# Tuning an antibody against a cysteine desulfurase

The target was a cysteine desulfurase from *Fructilactobacillus florum*, or possibly one domain of it. The binding site was mostly helical, with a little loop and strand, and mixed hydrophobic leucines and phenylalanines with polar and charged side chains.

Target sequence: MQFKTEVRLPNSPMSYRLNPEIKVFTLLDLNFTKSKRGNYELQQSLGTAPGSAKEIKLKLTISNDLTTFKMAVVDSTGLQTINIFKQPADQAVQERFNFTIRQLVLRKVLTVTKLPD

Starting antibody variable domains: VH: DVQLQESGPSLVKPSQTLSLTCSVTGDSVSRRLWSWIRKFPGNRLEYMGFVHDDEHTIYNPSLKSRISITRDTSKNQYYLDLNSVTTEDTATYYCANNSLDYWGQGTLVTVSA VL: DIVLTQSPATLSVTPGNSVSLSCRASQSISEILHWYQQKSHESPRLLIKYASYLESGIPSRFSGSGSGTDFTLSINSVETEDFGMYFCQQSDEENSTFGGGTKLEIK

Modelled complex:
Amino acid sequence: MQFKTEVRLPNSPMSYRLNPEIKVFTLLDLNFTKSKRGNYELQQSLGTAPGSAKEIKLKLTISNDLTTFKMAVVDSTGLQTINIFKQPADQAVQERFNFTIRQLVLRKVLTVTKLPD
Amino acid sequence: DVQLQESGPSLVKPSQTLSLTCSVTGDSVSRRLWSWIRKFPGNRLEYMGFVHDDEHTIYNPSLKSRISITRDTSKNQYYLDLNSVTTEDTATYYCANNSLDYWGQGTLVTVSA
Amino acid sequence: DIVLTQSPATLSVTPGNSVSLSCRASQSISEILHWYQQKSHESPRLLIKYASYLESGIPSRFSGSGSGTDFTLSINSVETEDFGMYFCQQSDEENSTFGGGTKLEIK
Repeated sequence: MQFKTEVRLPNSPMSYRLNPEIKVFTLLDLNFTKSKRGNYELQQSLGTAPGSAKEIKLKLTISNDLTTFKMAVVDSTGLQTINIFKQPADQAVQERFNFTIRQLVLRKVLTVTKLPD
Repeated sequence: DVQLQESGPSLVKPSQTLSLTCSVTGDSVSRRLWSWIRKFPGNRLEYMGFVHDDEHTIYNPSLKSRISITRDTSKNQYYLDLNSVTTEDTATYYCANNSLDYWGQGTLVTVSA
Repeated sequence: DIVLTQSPATLSVTPGNSVSLSCRASQSISEILHWYQQKSHESPRLLIKYASYLESGIPSRFSGSGSGTDFTLSINSVETEDFGMYFCQQSDEENSTFGGGTKLEIK
């Protein structure tokens, strides 16, 4: 994945951008960890059983200058992208994804725009 | 798997400095915000502050003149120093990450003459 | 500073009954309020973050609600392992604060 100013997930009706008011303090307070390259990384479980082979995670990496990011839903290895919006969908995983996004919007990390029909 | 452990004296005399160490395993102390929290007799919790890098440390205003929170990345530890203690500083002291989802076991510190 | 007022201070309940615990903030904190349980001789345990998000590994009988200044922790069908102290905590400001706690005890 490459760093972008706008991210869209497969089959999602939403577009995501970094909030221009984003702050390092907030990222660290939300359990982002700083990498050796200075990027801010988060892996958030979307399942009830963290560490299992069936774990699904939100993976989010924000550049050190806070202008670009990567975001994907991935499997337990962190290597394979999972499409959580494809039918039939796991409702519990989608609800946890939506809740995680709401936290990020509330804390002014992300902004969300609904794509046109 | 992040783990935290407090260490330090269990008894401190009034007017002395209370000094505690938190040892962190499973993550680097340089990568997160790390906090001290205390629980008084009577079960009241008080957030004391956090440390980050060299330029970011936040203290509870009620403690600001007496508190210092520092870190040592080579030892993967961070520290609490609380100056000029009184019996009202008797509490169980916890280290934790600042999002408060990983906590140490706590250490009771009694301030008594 | 943001003051969090928890009520009641003590709540006596027979196991199997449901309860609600209140936390009120002195100013709006949006949804940036978290709930902790502390049993005797244990460290605090995070139950609920951002008013309503159940932490992984916490039983589904726990739920949270609220926004702004009024927040509620609900426990459906209290079990004997649930007795102990419950605290709310805000992180809307860098200087985080805790509520005074509610003691949940057996009736």

Residues are numbered sequentially along each chain, without an antibody numbering scheme. All structures and binding outcomes here were computed, and none was measured. Each design was built on and compared with the parent sequence, meaning the best one up to that point.

## 1. Light-chain E94K

Light-chain E94K left predicted binding about the same and was not kept. This position lies in CDR-L3, one of the antibody's six binding loops, where both glutamate and lysine rested against target F25. Light-chain Y53 also gained a hydrogen bond to target R96, to no clear benefit.

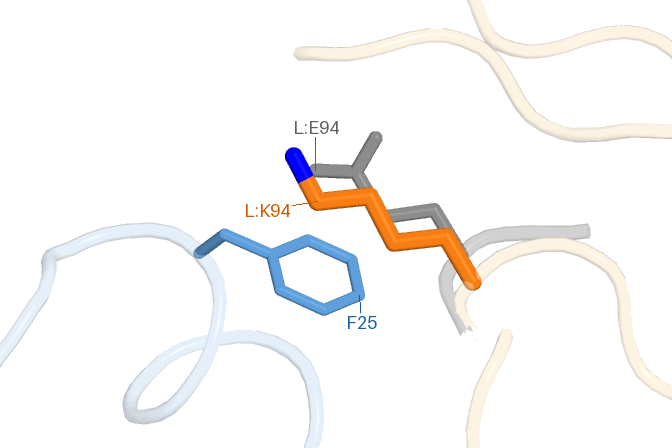
Light-chain E94K beside target F25, with the old side chain in gray, the new one in orange and the target in blue. Only one of the repeated predictions is pictured each time, with dashes for its possible hydrogen bonds; some don't hold up in repeat predictions, and the text doesn't count them.

## 2. Light-chain I32K

Next came light-chain I32K, which gave a far looser predicted binder than the parent sequence. The CDR-L1 isoleucine had leaned on target L106, and with lysine the antibody could not be placed reliably. A positive charge probably suits that hydrophobic contact poorly, particularly with target R107 next door.

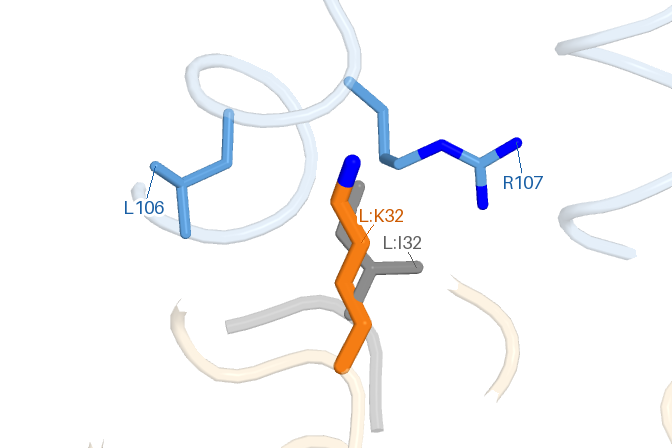
Light-chain I32K with target L106 and R107.

## 3. Light-chain E94L

Judged against the parent sequence, light-chain E94L diminished predicted binding. Leucine met target F25 just as glutamate had, so the contacts do not explain the loss. Offering a hydrophobic partner to a phenylalanine was not enough to improve the design.

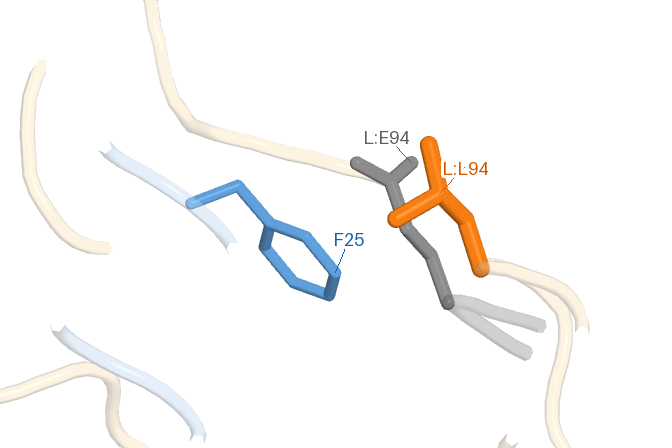
Light-chain E94L next to target F25.

## 4. Light-chain Y53H

Following light-chain Y53H, computed binding was essentially unaltered, and tyrosine stayed. Both rings lay against target F99 from CDR-L2, suggesting that the smaller aromatic side chain could do much the same job.

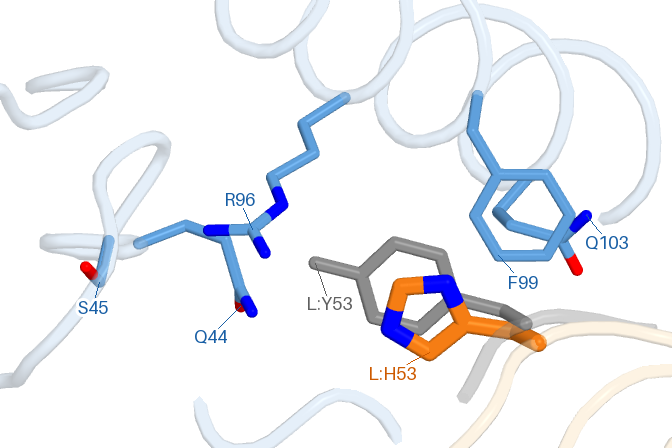
Light-chain Y53H with target residues including R96, F99 and Q103.

## 5. Light-chain S52V

Light-chain S52V made little difference to predicted binding and was not adopted. The CDR-L2 serine had only grazed target F99, and valine found no consistent partner. There was apparently little to lose at this edge of the interface.

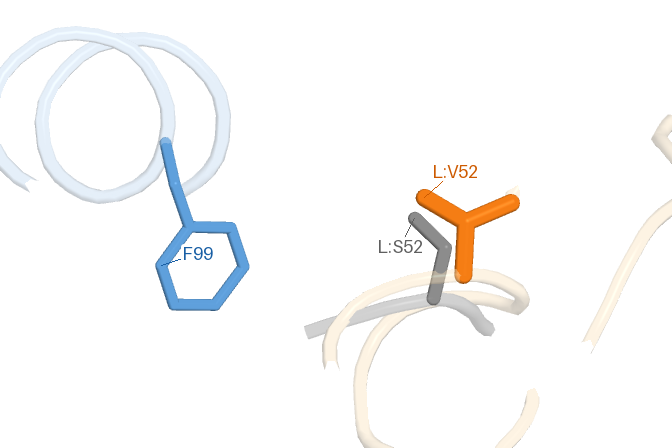
Light-chain S52V and target F99.

## 6. Light-chain I32A

With light-chain I32A, the antibody was modelled as a much looser binder than the parent sequence. No dependable bound arrangement emerged once the side chain touching target L106 was cut to a methyl group. Since alanine and lysine both fared badly, isoleucine's hydrophobic bulk probably mattered.

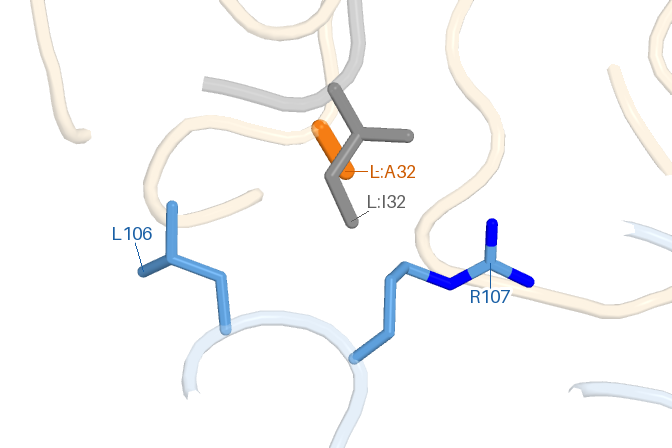
Light-chain I32A with target L106 and R107.

## 7. Heavy-chain R31L

Compared with the parent sequence, heavy-chain R31L improved predicted binding and was carried forward. The CDR-H1 arginine had merely brushed target L28, F32, T33, K34 and K36, whereas leucine settled against T33 on the target's strand. A compact hydrophobic group may fit that threonine better than a long, flexible, charged one.

Nearby, heavy-chain H56 gained contact with target V24, while heavy-chain R32 lost its hydrogen bond to target N31.

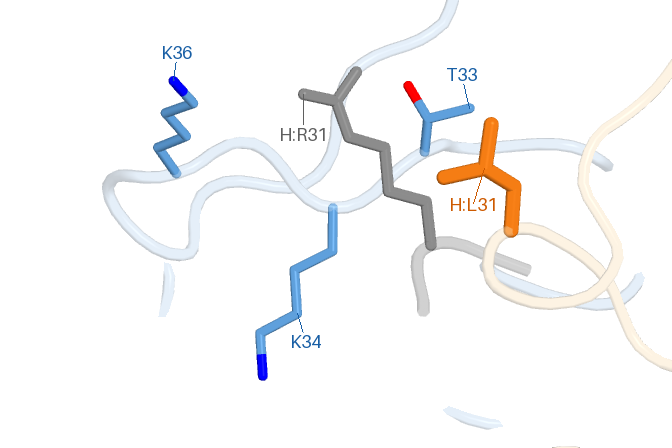
Heavy-chain R31L with target T33, K34 and K36.

## 8. Light-chain E31W/E94W

After light-chain E31W/E94W, predicted binding was sharply reduced. In CDR-L1, E31 had formed a salt bridge with target R102 and touched target L106, while light-chain E94 had met target F25. With both tryptophans, the antibody's placement became uncertain. The missing charge pair or the added bulk could be responsible, but neither change was tested alone.

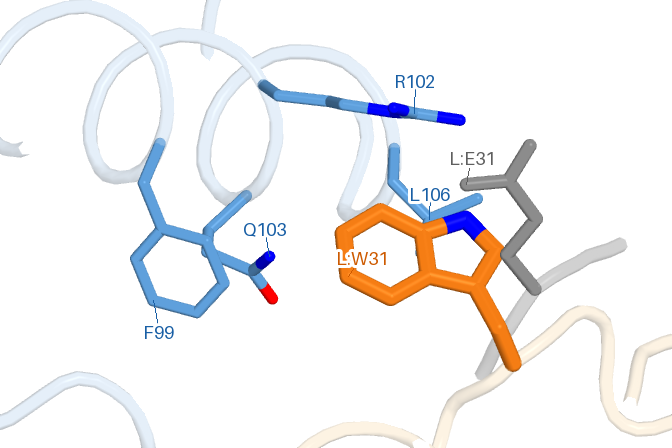
Light-chain E31W with target F99, R102, Q103 and L106.

## 9. Heavy-chain I58Y/S99Y

Heavy-chain I58Y/S99Y strengthened predicted binding, and both changes joined the parent sequence. In CDR-H3, serine 99 had scarcely reached target D29. Tyrosine lay across target L30 and N31 and hydrogen-bonded to the L30 backbone, the kind of double duty that a ring bearing a hydroxyl allows.

Heavy-chain N98 shifted its hydrogen bond with target D29 to that residue's backbone, and heavy-chain R32 and H56 gained contacts with target N31 and L28, respectively. Position 58, in CDR-H2, had no lasting target contact before or after. S99Y is thus the likelier contributor, though it was not isolated.

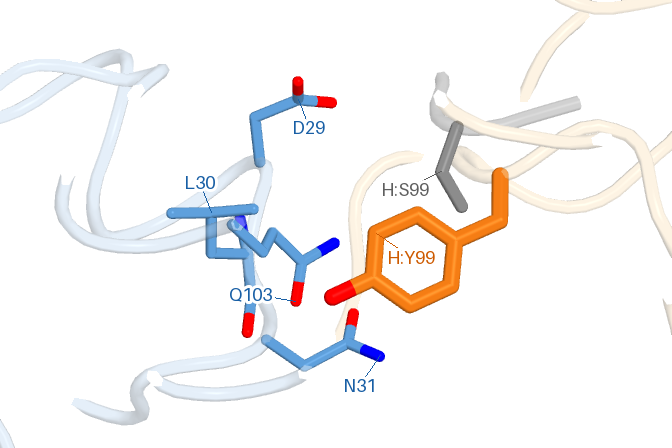
Heavy-chain S99Y with target D29, L30, N31 and Q103.

## 10. Light-chain E31Y/K49I

Light-chain E31Y/K49I produced a far looser predicted binder than the parent sequence. Tyrosine kept the contact with target L106 but gave up the salt bridge to target R102. At framework position 49, isoleucine touched target F99 as lysine had. Losing the charge pair is a plausible cause, although K49I may have contributed.

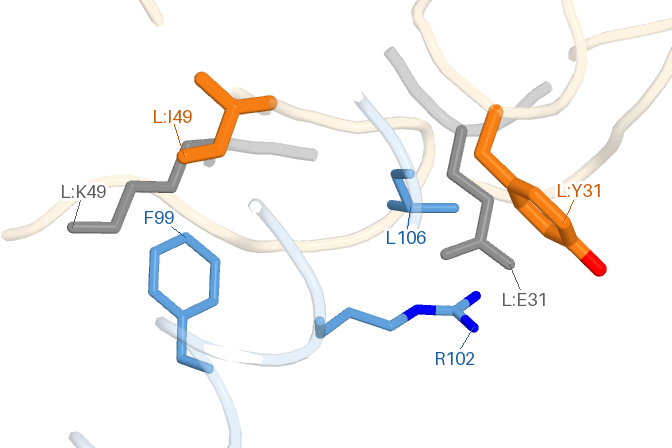
Light-chain E31Y/K49I with target F99, R102 and L106.

## 11. Light-chain E94K

Tried against the updated parent sequence, light-chain E94K improved predicted binding and was kept. Lysine and glutamate again both touched target F25, leaving the gain unexplained by contacts. The same change had been neutral in design 1, so its value may depend on the heavy-chain changes adopted since.

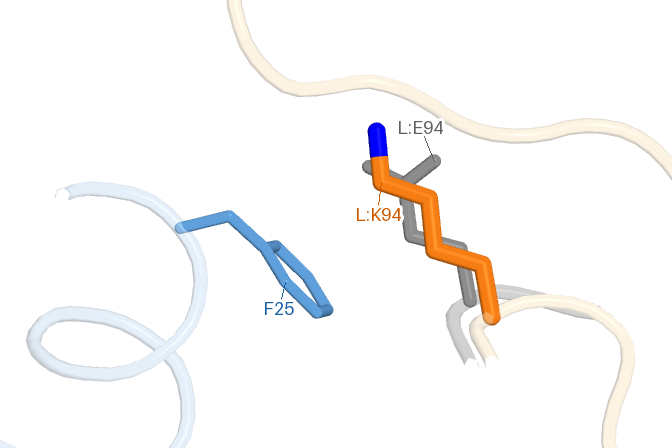
Light-chain E94K beside target F25.

## 12. Heavy-chain R32T

Following heavy-chain R32T, computed binding fell steeply. The CDR-H1 arginine had rested on target N31, and the threonine version yielded no trustworthy model of the complex. A short, branched side chain may lack the reach needed for this target loop.

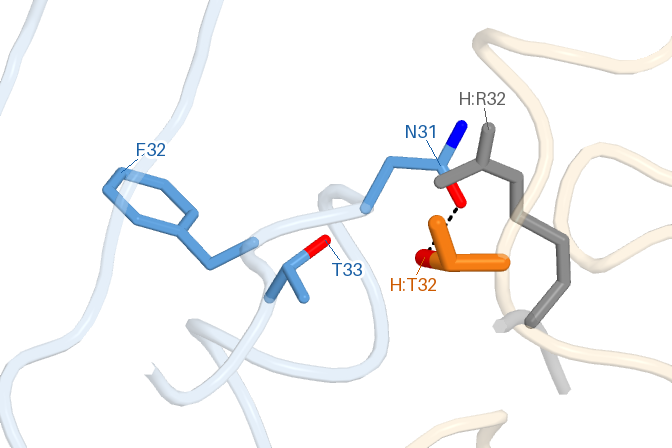
Heavy-chain R32T with target N31, F32 and T33.

## 13. Light-chain K94Y

Light-chain K94Y greatly weakened predicted binding. Lysine had sat against target F25, but with tyrosine the binding geometry was unresolved. Together with the leucine result, this suggests that the position prefers a flexible, charged side chain to a hydrophobic or aromatic one.

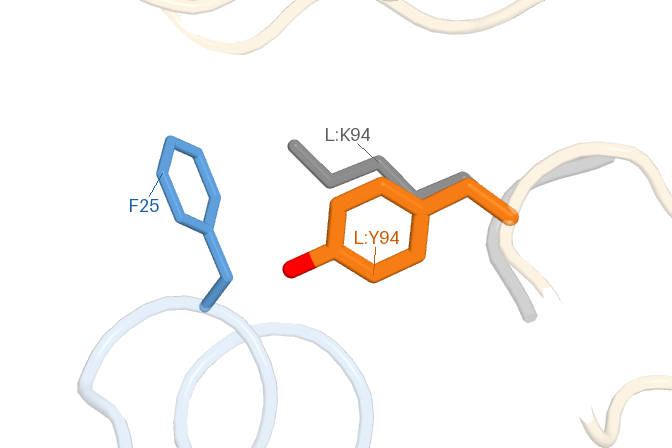
Light-chain K94Y and target F25.

## 14. Heavy-chain L31S / light-chain Y53E

Pairing heavy-chain L31S with light-chain Y53E gave a much looser predicted binder than the parent sequence. Serine traded leucine's contact with target T33 for a backbone-to-backbone hydrogen bond with target K34. Glutamate still touched target F99 but lost tyrosine's contact with target R102, despite the complementary charge.

Heavy-chain R32 gained contacts with target N31 and T33, while heavy-chain H56 left target L28 and heavy-chain N98 lost its bond to N31. Both changes removed nonpolar surface, and either could underlie the drop.

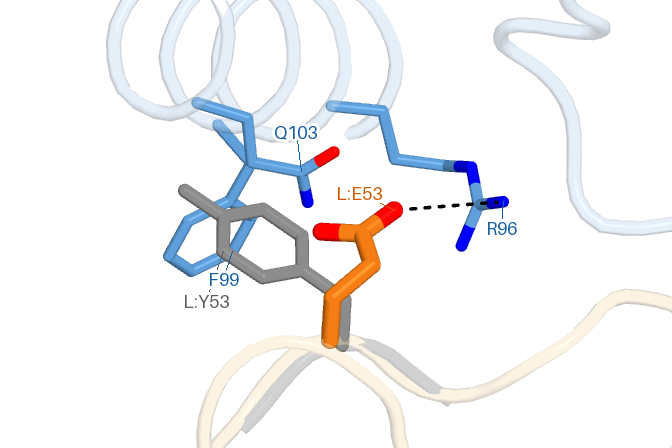
Light-chain Y53E with target R96, F99 and Q103, the old binder superimposed on the new pose.

## 15. Light-chain Y53N

Relative to the parent sequence, light-chain Y53N severely diminished predicted binding. Asparagine reached target F99 but no longer R102. Histidine had been tolerated here on an earlier parent sequence, so a flat aromatic face may be what this spot needs.

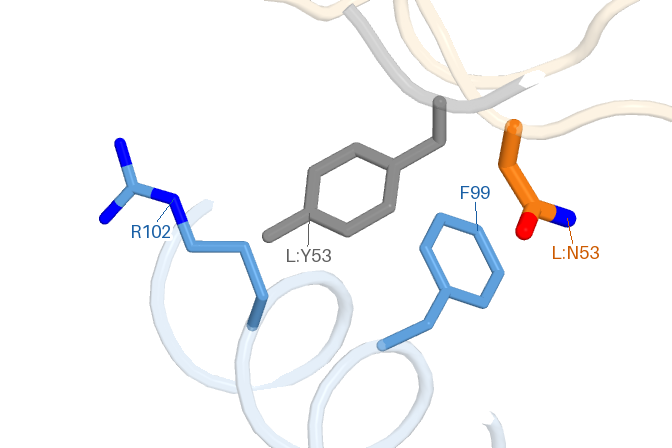
Light-chain Y53N with target F99 and R102.

## 16. Heavy-chain H56M / light-chain Y50N

After heavy-chain H56M and light-chain Y50N, modelled binding was greatly reduced. The CDR-L2 tyrosine had spanned target F99, Q103, L106 and R107 and hydrogen-bonded to Q103. Asparagine merely touched Q103. In CDR-H2, methionine met target V24 and F25 instead of L28, and heavy-chain N98 lost its bonds to target D29 and N31. The missing ring is a likely cause, but the two changes cannot be separated.

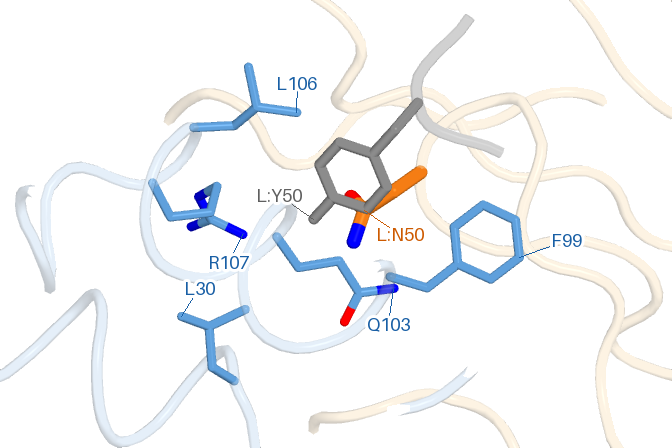
Light-chain Y50N with target L30, F99, Q103, L106 and R107.

## 17. Heavy-chain H52N / light-chain Y50H

Heavy-chain H52N with light-chain Y50H weakened predicted binding by a wide margin. The new histidine hydrogen-bonded to target Q103 and R107 and still met L106, but missed F99. Heavy-chain position 52, in CDR-H2, only skimmed the target in either form.

Light-chain K49 also left target F99, and heavy-chain N98 and Y99 lost hydrogen bonds to target N31 and L30. New bonds, including those from heavy-chain R32 to target N31, apparently did not compensate.

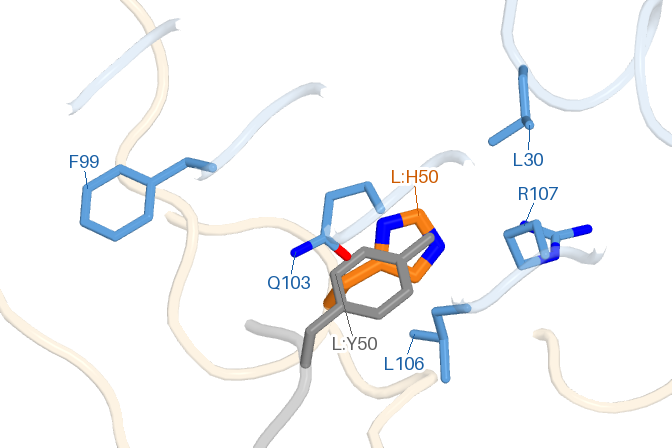
Light-chain Y50H with target L30, F99, Q103, L106 and R107.

## 18. Heavy-chain Y99W / light-chain Y53K

Combining heavy-chain Y99W with light-chain Y53K made a far looser predicted binder than the parent sequence. Tryptophan still covered target L30 and N31, bonding to the backbone of D29 instead of L30. Lysine found no stable target contact, light-chain K49 and Y50 both left target F99, and Y50 also left target L106. This pattern points toward Y53K without clearing Y99W.

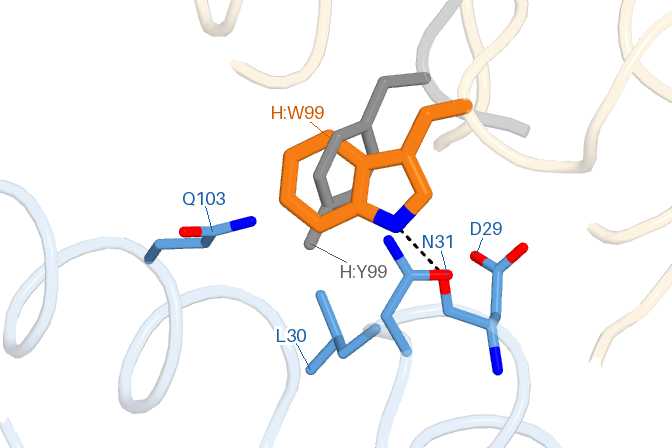
Heavy-chain Y99W with target D29, L30, N31 and Q103.

## What the target wants from a binder

Design 11 was the best overall, carrying heavy-chain R31L/I58Y/S99Y and light-chain E94K. Its predicted binding was far better than the starting antibody's, and its interface was modelled with confidence.

Final sequence: VH: DVQLQESGPSLVKPSQTLSLTCSVTGDSVSLRLWSWIRKFPGNRLEYMGFVHDDEHTYYNPSLKSRISITRDTSKNQYYLDLNSVTTEDTATYYCANNYLDYWGQGTLVTVSA VL: DIVLTQSPATLSVTPGNSVSLSCRASQSISEILHWYQQKSHESPRLLIKYASYLESGIPSRFSGSGSGTDFTLSINSVETEDFGMYFCQQSDEKNSTFGGGTKLEIK

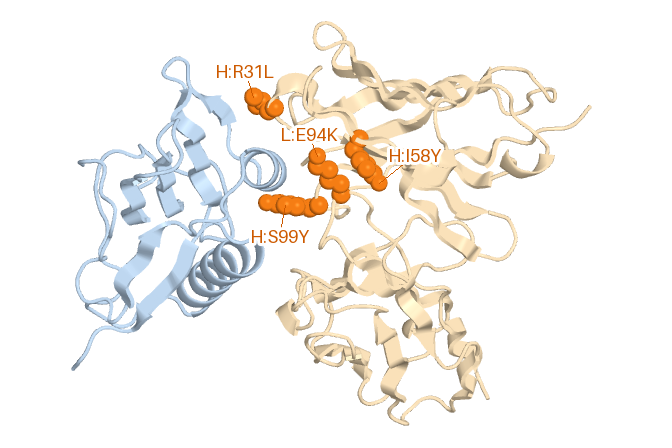
The final complex, with the target in pale blue, the antibody in pale orange and side chains that differ from the start as orange spheres.

Along target F25 to T33, the predictions favored a compact hydrophobic residue at heavy-chain 31, a long arginine at 32, and tyrosine at 99, which arrived together with I58Y. Heavy-chain L33, F50 and H56 covered target F25 and L28, while heavy-chain N98 supplied hydrogen bonds. At light-chain 94, lysine did best, and leucine and tyrosine were disfavored.

Along the target helix from F99 to R107, the predictions favored keeping the original light-chain residues: hydrophobic I32, an aromatic ring at 53 and, on the evidence of paired changes only, acidic E31 opposite target R102 and the broad ring of Y50. They argue against shrinking or charging I32, giving up that salt bridge, or replacing those rings with small polar or charged side chains.